A methionine on a strand of the target, a virion structural protein, was the most distinctive residue of this site. In the starting design, an 80-residue minibinder, an alanine and two phenylalanines gathered around it, while the binder's first strand ran alongside and made backbone hydrogen bonds to the target. Nothing here was measured: every structure and every effect on binding was predicted.

Target sequence: MTPYDAFQDWLASILGEGYQYSRGMWVDHPSLDSAFIAAIQQTGGPPTQVDIRRLRFKVILLGPKGVRKHVVDVGNSIETLAQAALGDSVPCGAASVRAIGAPIGPGYTTENRAWYSLDLEVLY

Starting binder sequence: GFIAFMEAVDKNGNTIFVLFEIKFDEDGNPSFHLSAPNGSTPLSKEEARKILEDHEDEFREFFAENLDADLYDRIMAQLQ

Each variant added one mutation to the best design so far, which at first was the starting design.

## Variant 1: Phe5Met

Relative to the starting design, Phe5Met gave a binder predicted to be equivalent, and it was not kept. On the binder's first strand, Phe5 had lain against target Gly24, Ala39, Gln41 and Ile60. Flexible methionine retained those neighbours, reached target Lys58 and made a backbone hydrogen bond with Gly24, without a net benefit.

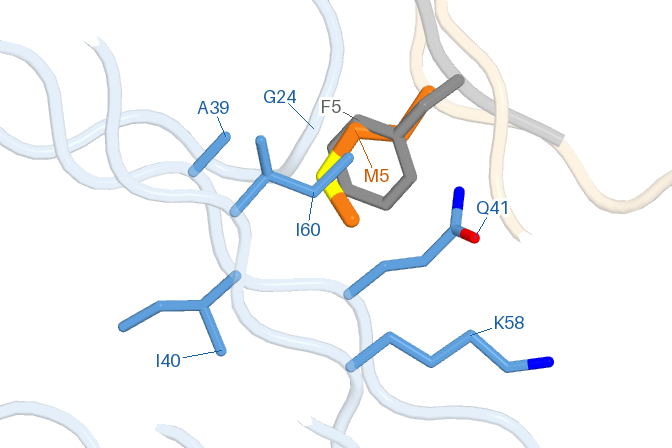
Phe5Met near target Gly24, Ala39, Gln41, Lys58 and Ile60, with the old side chain gray, the new one orange and target residues blue. Throughout, dashed lines are the polar contacts of just the one model drawn; the text follows the consensus of the predictions, so the two can differ.

## Variant 2: Glu21Ser

With Glu21Ser in the sequence, predicted affinity was lower. Glu21, on the binder's second strand, had rested against target Thr109 and Thr110 and hydrogen-bonded to both the backbone and side chain of Thr110. Serine was probably too short to do so, although the variant could not be placed reliably on the target.

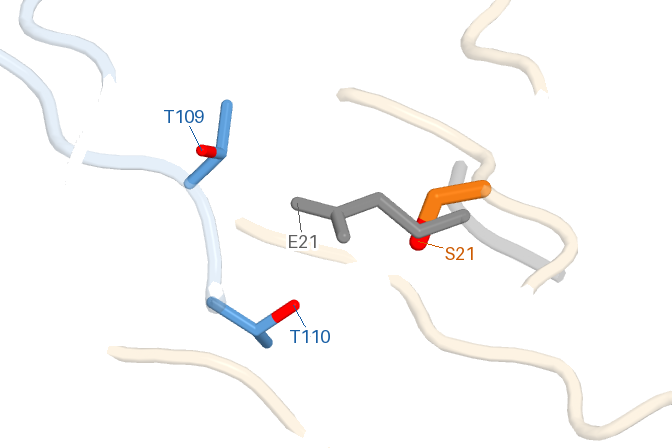
Glu21Ser beside target Thr109 and Thr110.

## Variant 3: Ser35Asp

Once Ser35Asp was made, the modelled interaction was about as strong as before, and serine stayed. On the binder's third strand, Ser35 had hydrogen-bonded to target Trp115 and the backbone of target Tyr108. Aspartate exchanged these bonds for packing against target Tyr108 and Thr109, while binder Glu21 left Thr109 and neared the like-charged target Glu111. Gains and losses may have cancelled.

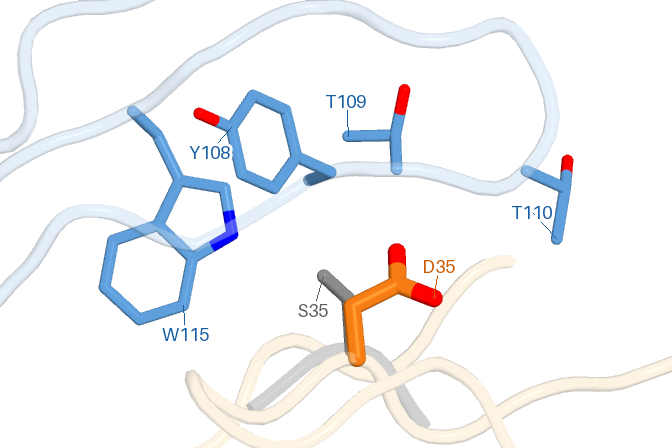
Ser35Asp with target Tyr108, Thr109, Thr110 and Trp115.

## Variant 4: Glu21Gly

Compared with the best design so far, Glu21Gly made a poorer binder in the prediction. No dependable bound structure emerged, but glycine had no side chain with which to replace the glutamate's hydrogen bonds to target Thr110, and it may also have loosened the strand.

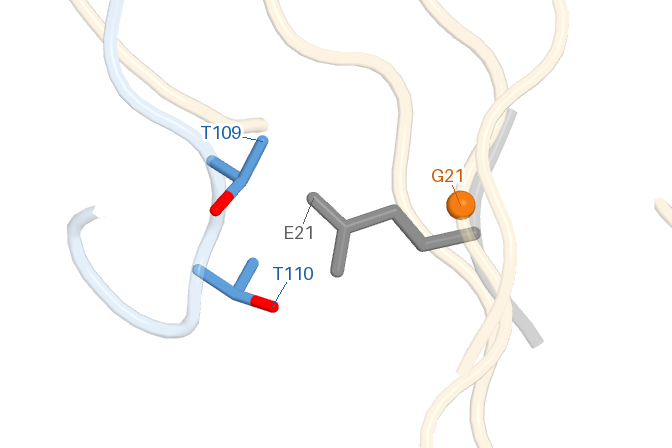
Glu21Gly next to target Thr109 and Thr110.

## Variant 5: Glu21Arg

Computed affinity fell with Glu21Arg, so glutamate remained. The bound arrangement was again uncertain. Arginine offered length, but as a hydrogen-bond donor it could not stand in for a carboxylate. Together with serine and glycine, it suggested that target Thr110 needed an acceptor with enough reach.

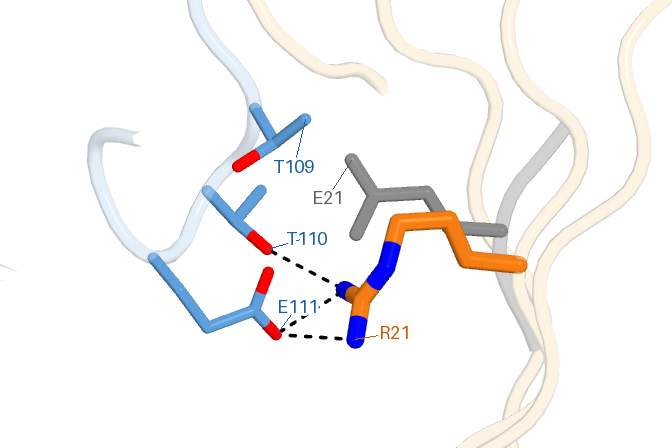
Glu21Arg near target Thr109, Thr110 and Glu111.

## Variant 6: Ser35Thr

Ser35Thr preserved the predicted strength of the interaction and was not adopted. Threonine lost the serine's hydrogen bonds and only grazed target Tyr108, Thr109 and Trp115. Elsewhere, binder Phe5 gained a backbone hydrogen bond with target Gly24, and binder Pro37 met target Gly105. The serine's bonds again seemed replaceable.

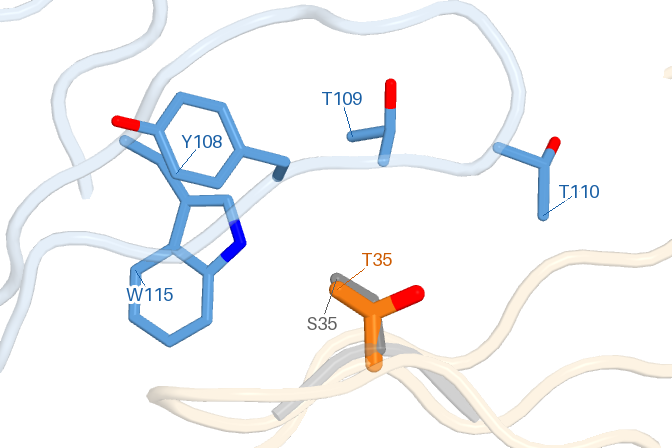
Ser35Thr beside target Tyr108, Thr109, Thr110 and Trp115.

## Variant 7: Ser40Ile

Relative to the best design so far, Ser40Ile made a better predicted binder and was carried forward. Ser40, on the binder's fourth strand, had hardly reached target Tyr108, Thr109 and Thr110. Isoleucine settled against both threonines. Threonine carries a methyl group as well as a hydroxyl, so a larger nonpolar partner plausibly buried surface that serine had left open.

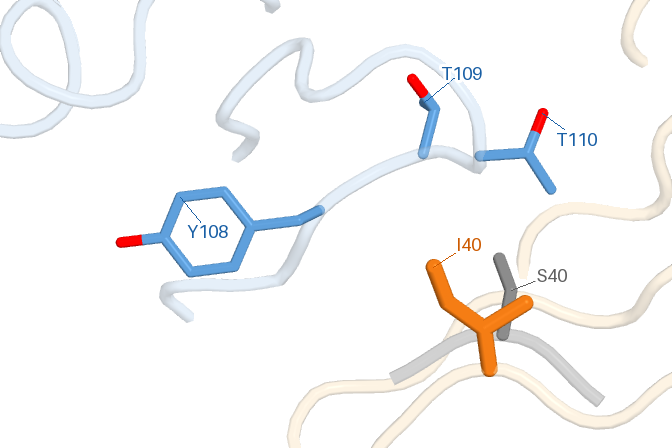
Ser40Ile with target Tyr108, Thr109 and Thr110.

## Variant 8: Phe59Ile

With Phe59Ile, expected affinity was essentially unchanged, and phenylalanine was retained. From the binder's helix, Phe59 had pressed on target Met25, which isoleucine only brushed. Binder Phe5 also lost target Gly24, but binder Phe2, Phe17 and Lys23 picked up target Met25, Ile104 and Glu111, respectively, perhaps in compensation.

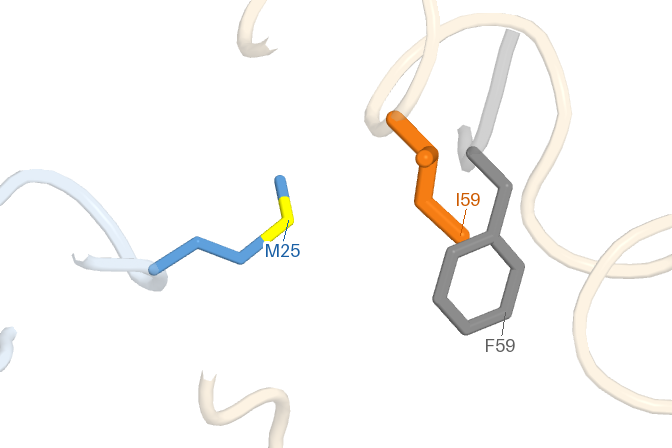
Phe59Ile beside target Met25.

## Variant 9: Ser35Glu

Once Ser35Glu was made, the computed interaction was undermined, and the mutation was dropped. There was no trustworthy structure to show what replaced the serine's contacts near target Tyr108 and Trp115. Because aspartate had been tolerated, albeit before Ser40Ile, length seemed a likelier problem than charge alone.

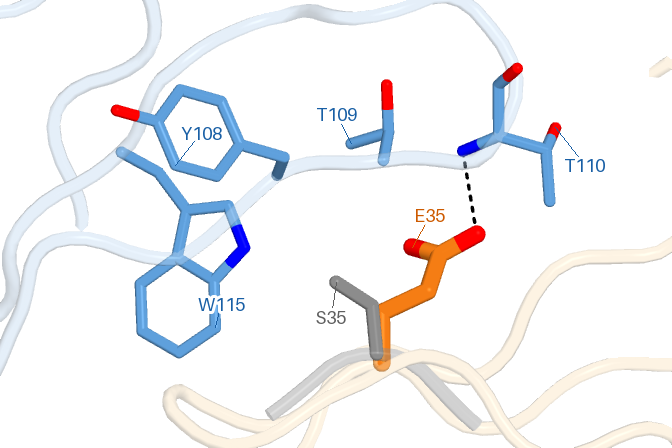
Ser35Glu near target Tyr108, Thr109, Thr110 and Trp115.

## Variant 10: Phe5Met

Made in the design carrying Ser40Ile, Phe5Met produced a far better predicted binder and was kept. Methionine gave up the ring's contact with target Trp26 but again added target Lys58 and the backbone hydrogen bond with target Gly24. Binder Ile3 gained packing against target Asp28, and binder Ile40 against target Tyr108, while binder Phe17 left target Ile60 and Trp115.

The methionine's own contacts matched those in Variant 1, so they did not explain the different outcome. Only Ser40Ile distinguished the two backgrounds, which suggested that the value of one mutation depended on the other.

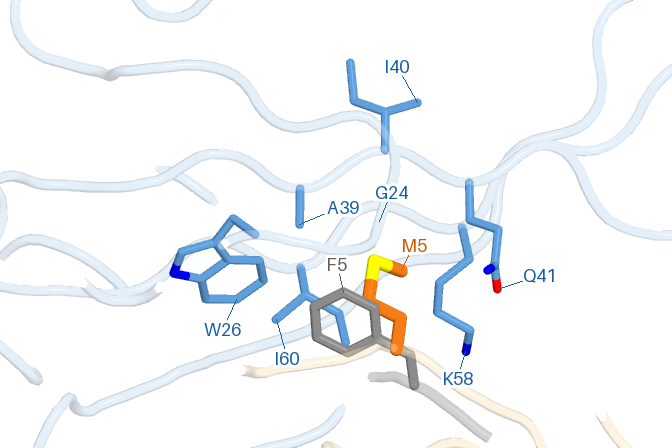
Phe5Met among target Gly24, Trp26, Ala39, Gln41, Lys58 and Ile60.

## Variant 11: Leu19Tyr

Predicted affinity was far lower with Leu19Tyr, and leucine stayed. Leu19, on the binder's second strand, had fitted against target Ile60 and Trp115. Tyrosine instead met target Trp26, Leu62 and Thr109 and hydrogen-bonded to Trp26. The new contacts apparently could not repay the cost of putting a bulky, polar-tipped ring where a compact hydrophobic group had been.

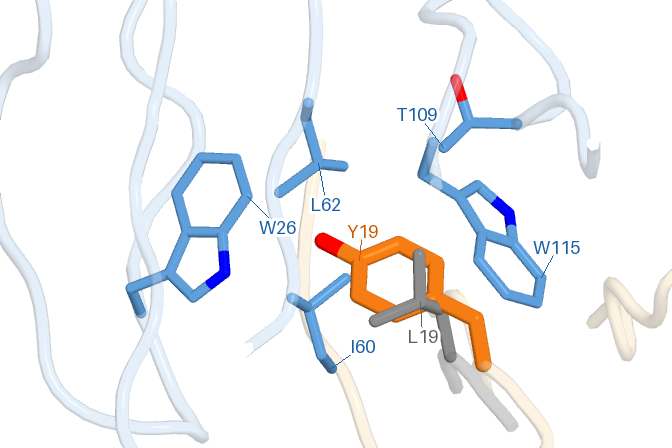
Leu19Tyr among target Trp26, Ile60, Leu62, Thr109 and Trp115.

## Variant 12: Phe62Tyr

Phe62Tyr severely undermined the modelled interaction and was discarded. On the binder's helix, both rings lay against target Met25, Trp26 and Val27. Binder Ile3 lost its packing against target Asp28, while binder Phe17 and Lys23 gained contacts. These shifts did not account for so large a loss; one possibility was the cost of stripping water from the added hydroxyl.

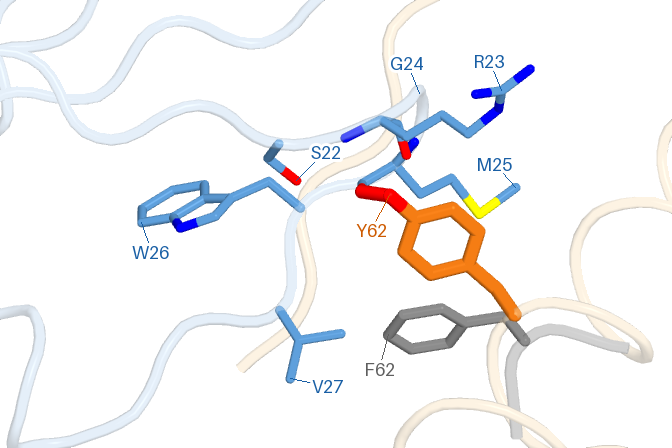
Phe62Tyr with the target stretch from Ser22 to Val27.

## Variant 13: Ala36Val

Against the best design so far, Ala36Val gave a poorer computed binder and was not kept. At this position on the binder's third strand, alanine and valine alike only skimmed target Gly107 and Trp115, so the contacts left the loss unexplained.

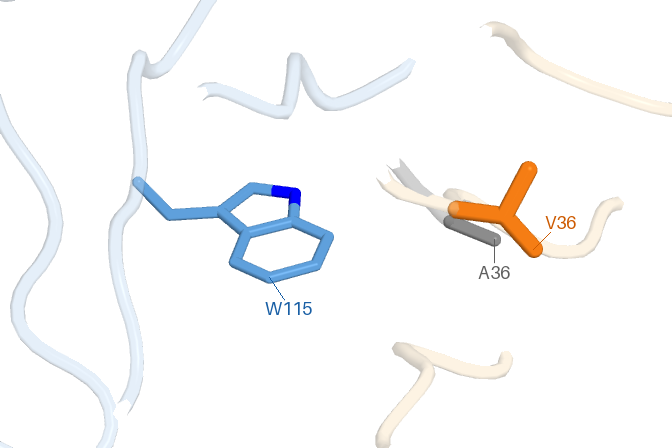
Ala36Val near target Trp115.

## Variant 14: Pro37Ala

Once Pro37Ala was in the sequence, predicted affinity was higher, and the mutation was carried forward. In a binder loop, Pro37 had leaned on target Ile104 and Trp115, whereas alanine made only glancing contact with Trp115 and the target stretch from Ile104 to Gly107. Binder Phe17, however, regained target Ile60 and Trp115. Removing the rigid proline may have let that ring settle.

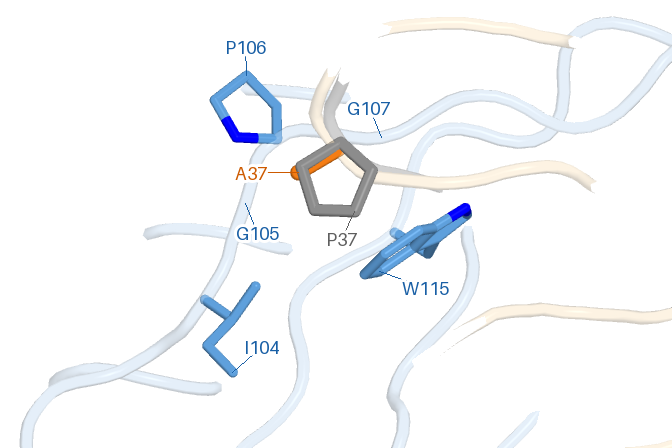
Pro37Ala beside target Ile104, Gly105, Pro106, Gly107 and Trp115.

## Variant 15: Phe62Tyr

Made on top of Pro37Ala, Phe62Tyr greatly weakened the predicted interaction, so phenylalanine remained. Tyrosine still lay against target Met25 and Trp26, but packing against target Val27 gave way to a hydrogen bond to its backbone. Binder Lys23 also lost its hydrogen bond to target Thr110. Even with a partner, the hydroxyl seemed ill suited to this hydrophobic patch.

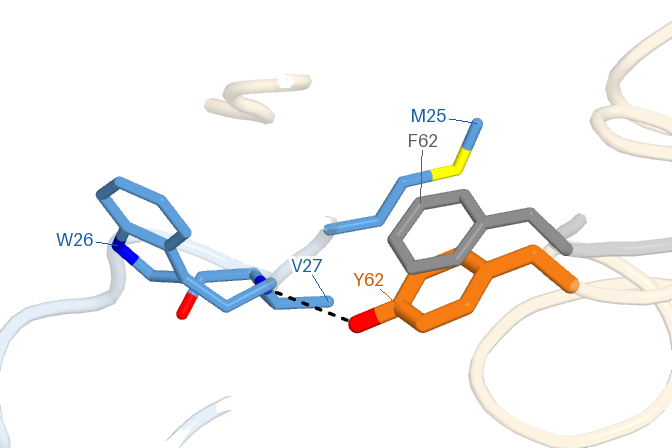
Phe62Tyr next to target Met25, Trp26 and Val27.

## Variant 16: Lys23Met

Relative to the best design so far, Lys23Met made an equivalent binder in the model and was not adopted. Lys23, on the binder's second strand, had hydrogen-bonded to target Thr110 and lain against target Glu111. Methionine kept only the packing, implying that the charged tip contributed little.

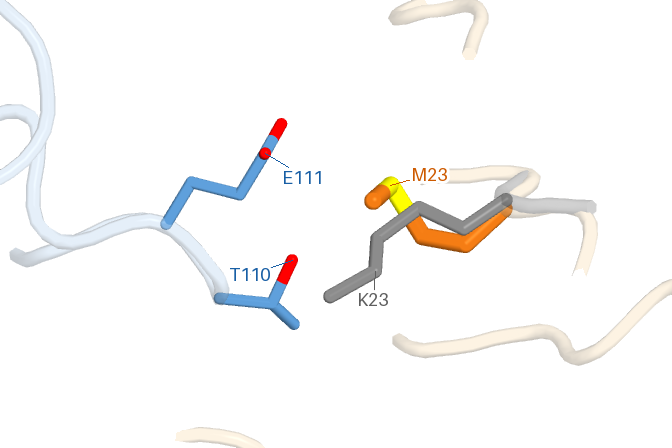
Lys23Met with target Thr110 and Glu111.

## Variant 17: Phe2Val

With Phe2Val, computed affinity was far higher, and the mutation was kept. On the binder's first strand, Phe2 had scarcely touched target Trp26, Val27 and Asp28. Valine nestled against target Met25, although binder Lys23 lost its hydrogen bond to target Thr110. Beta-branched residues favor strands, so valine may also have steadied the segment that paired with the target.

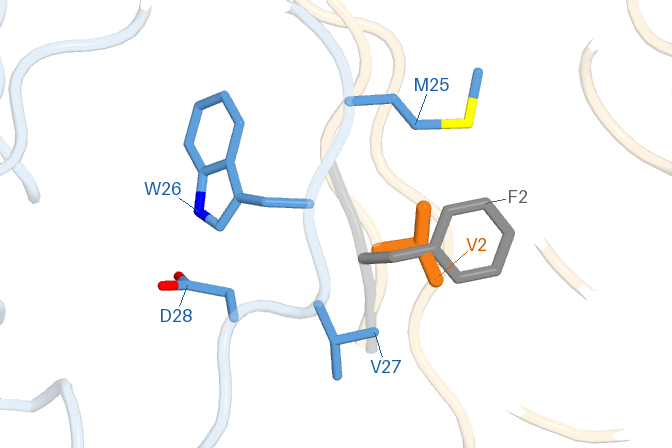
Phe2Val beside target Met25, Trp26, Val27 and Asp28.

## Variant 18: Met5Val

Once Met5Val was made, the predicted interaction was much weaker, and methionine stayed. Valine kept the backbone hydrogen bonds to target Gly24 and Gln41 but fell short of target Ala39 and Lys58. Binder Phe17 also exchanged target Ile60, Trp115 and Ser117 for Thr43. Here, reach apparently mattered more than strand preference.

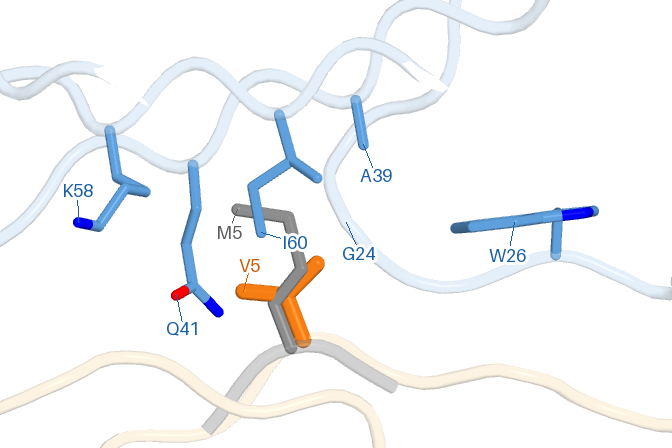
Met5Val among target Gly24, Ala39, Gln41, Lys58 and Ile60.

## Variant 19: Phe17Tyr

Compared with the best design so far, Phe17Tyr made a far poorer predicted binder and was rejected. From the binder's second strand, Phe17 had touched target Lys58, Ile60, Trp115 and Ser117, of which tyrosine retained only Lys58. Binder Met5 lost its backbone hydrogen bond to target Gln41, and binder Lys23 left target Glu111. The hydroxyl probably could not be accommodated without displacing the ring.

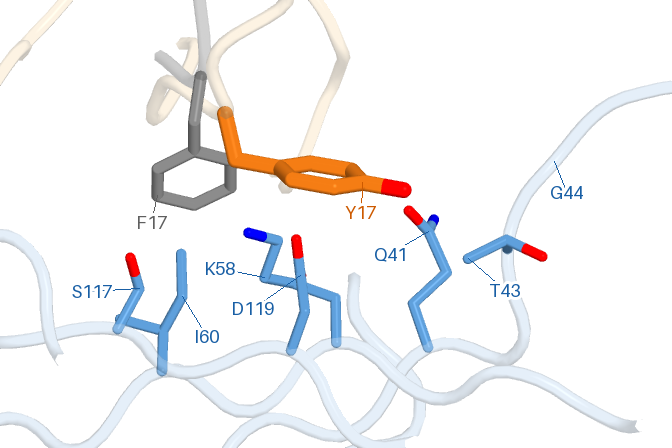
Phe17Tyr near target Gln41, Thr43, Lys58, Ile60, Ser117 and Asp119.

## The best design and what the predictions favored

The best design overall was Variant 17, which combined Phe2Val, Phe5Met, Pro37Ala and Ser40Ile and was predicted to bind far better than the start.

Final binder sequence: GVIAMMEAVDKNGNTIFVLFEIKFDEDGNPSFHLSAANGITPLSKEEARKILEDHEDEFREFFAENLDADLYDRIMAQLQ

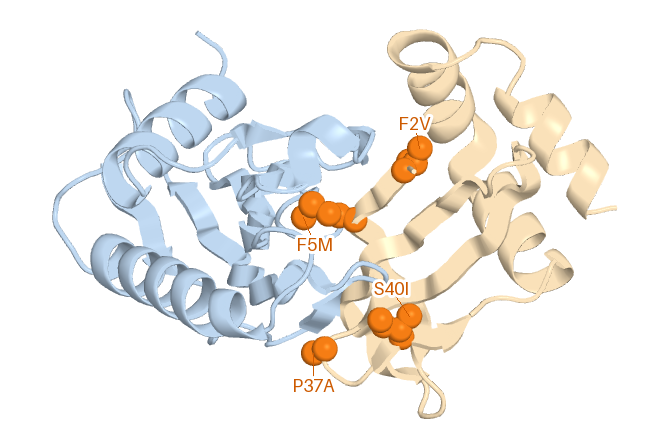
The whole final complex, with the target pale blue, the binder pale orange and side chains that differ from the start as orange spheres.

The predictions favored a binder whose first strand and N-terminus paired with the backbone of target Gly24, Trp26 and Asp28. That strand did best with a compact valine at position 2, against target Met25, and a long, flexible methionine at position 5, whose benefit appeared with binder Ile40 present. The hydrophobic interface also rested on binder Phe17 and Leu19 against target Ile60 and Trp115, and on binder Phe62 over target Met25, Trp26 and Val27. Around target Thr110, the preferred binder residues were a hydrogen-bonding glutamate at 21 and a nonpolar isoleucine at 40, while the loop did better with alanine than proline at 37.

Binder positions 23 and 59 tolerated the replacements tried, as did 35 when the side chain stayed short. The predictions argued against glutamate at 35, valine at 5 or 36, and serine, glycine or arginine at 21, and they strongly disfavored tyrosine in place of the purely nonpolar side chains at 17, 19 and 62.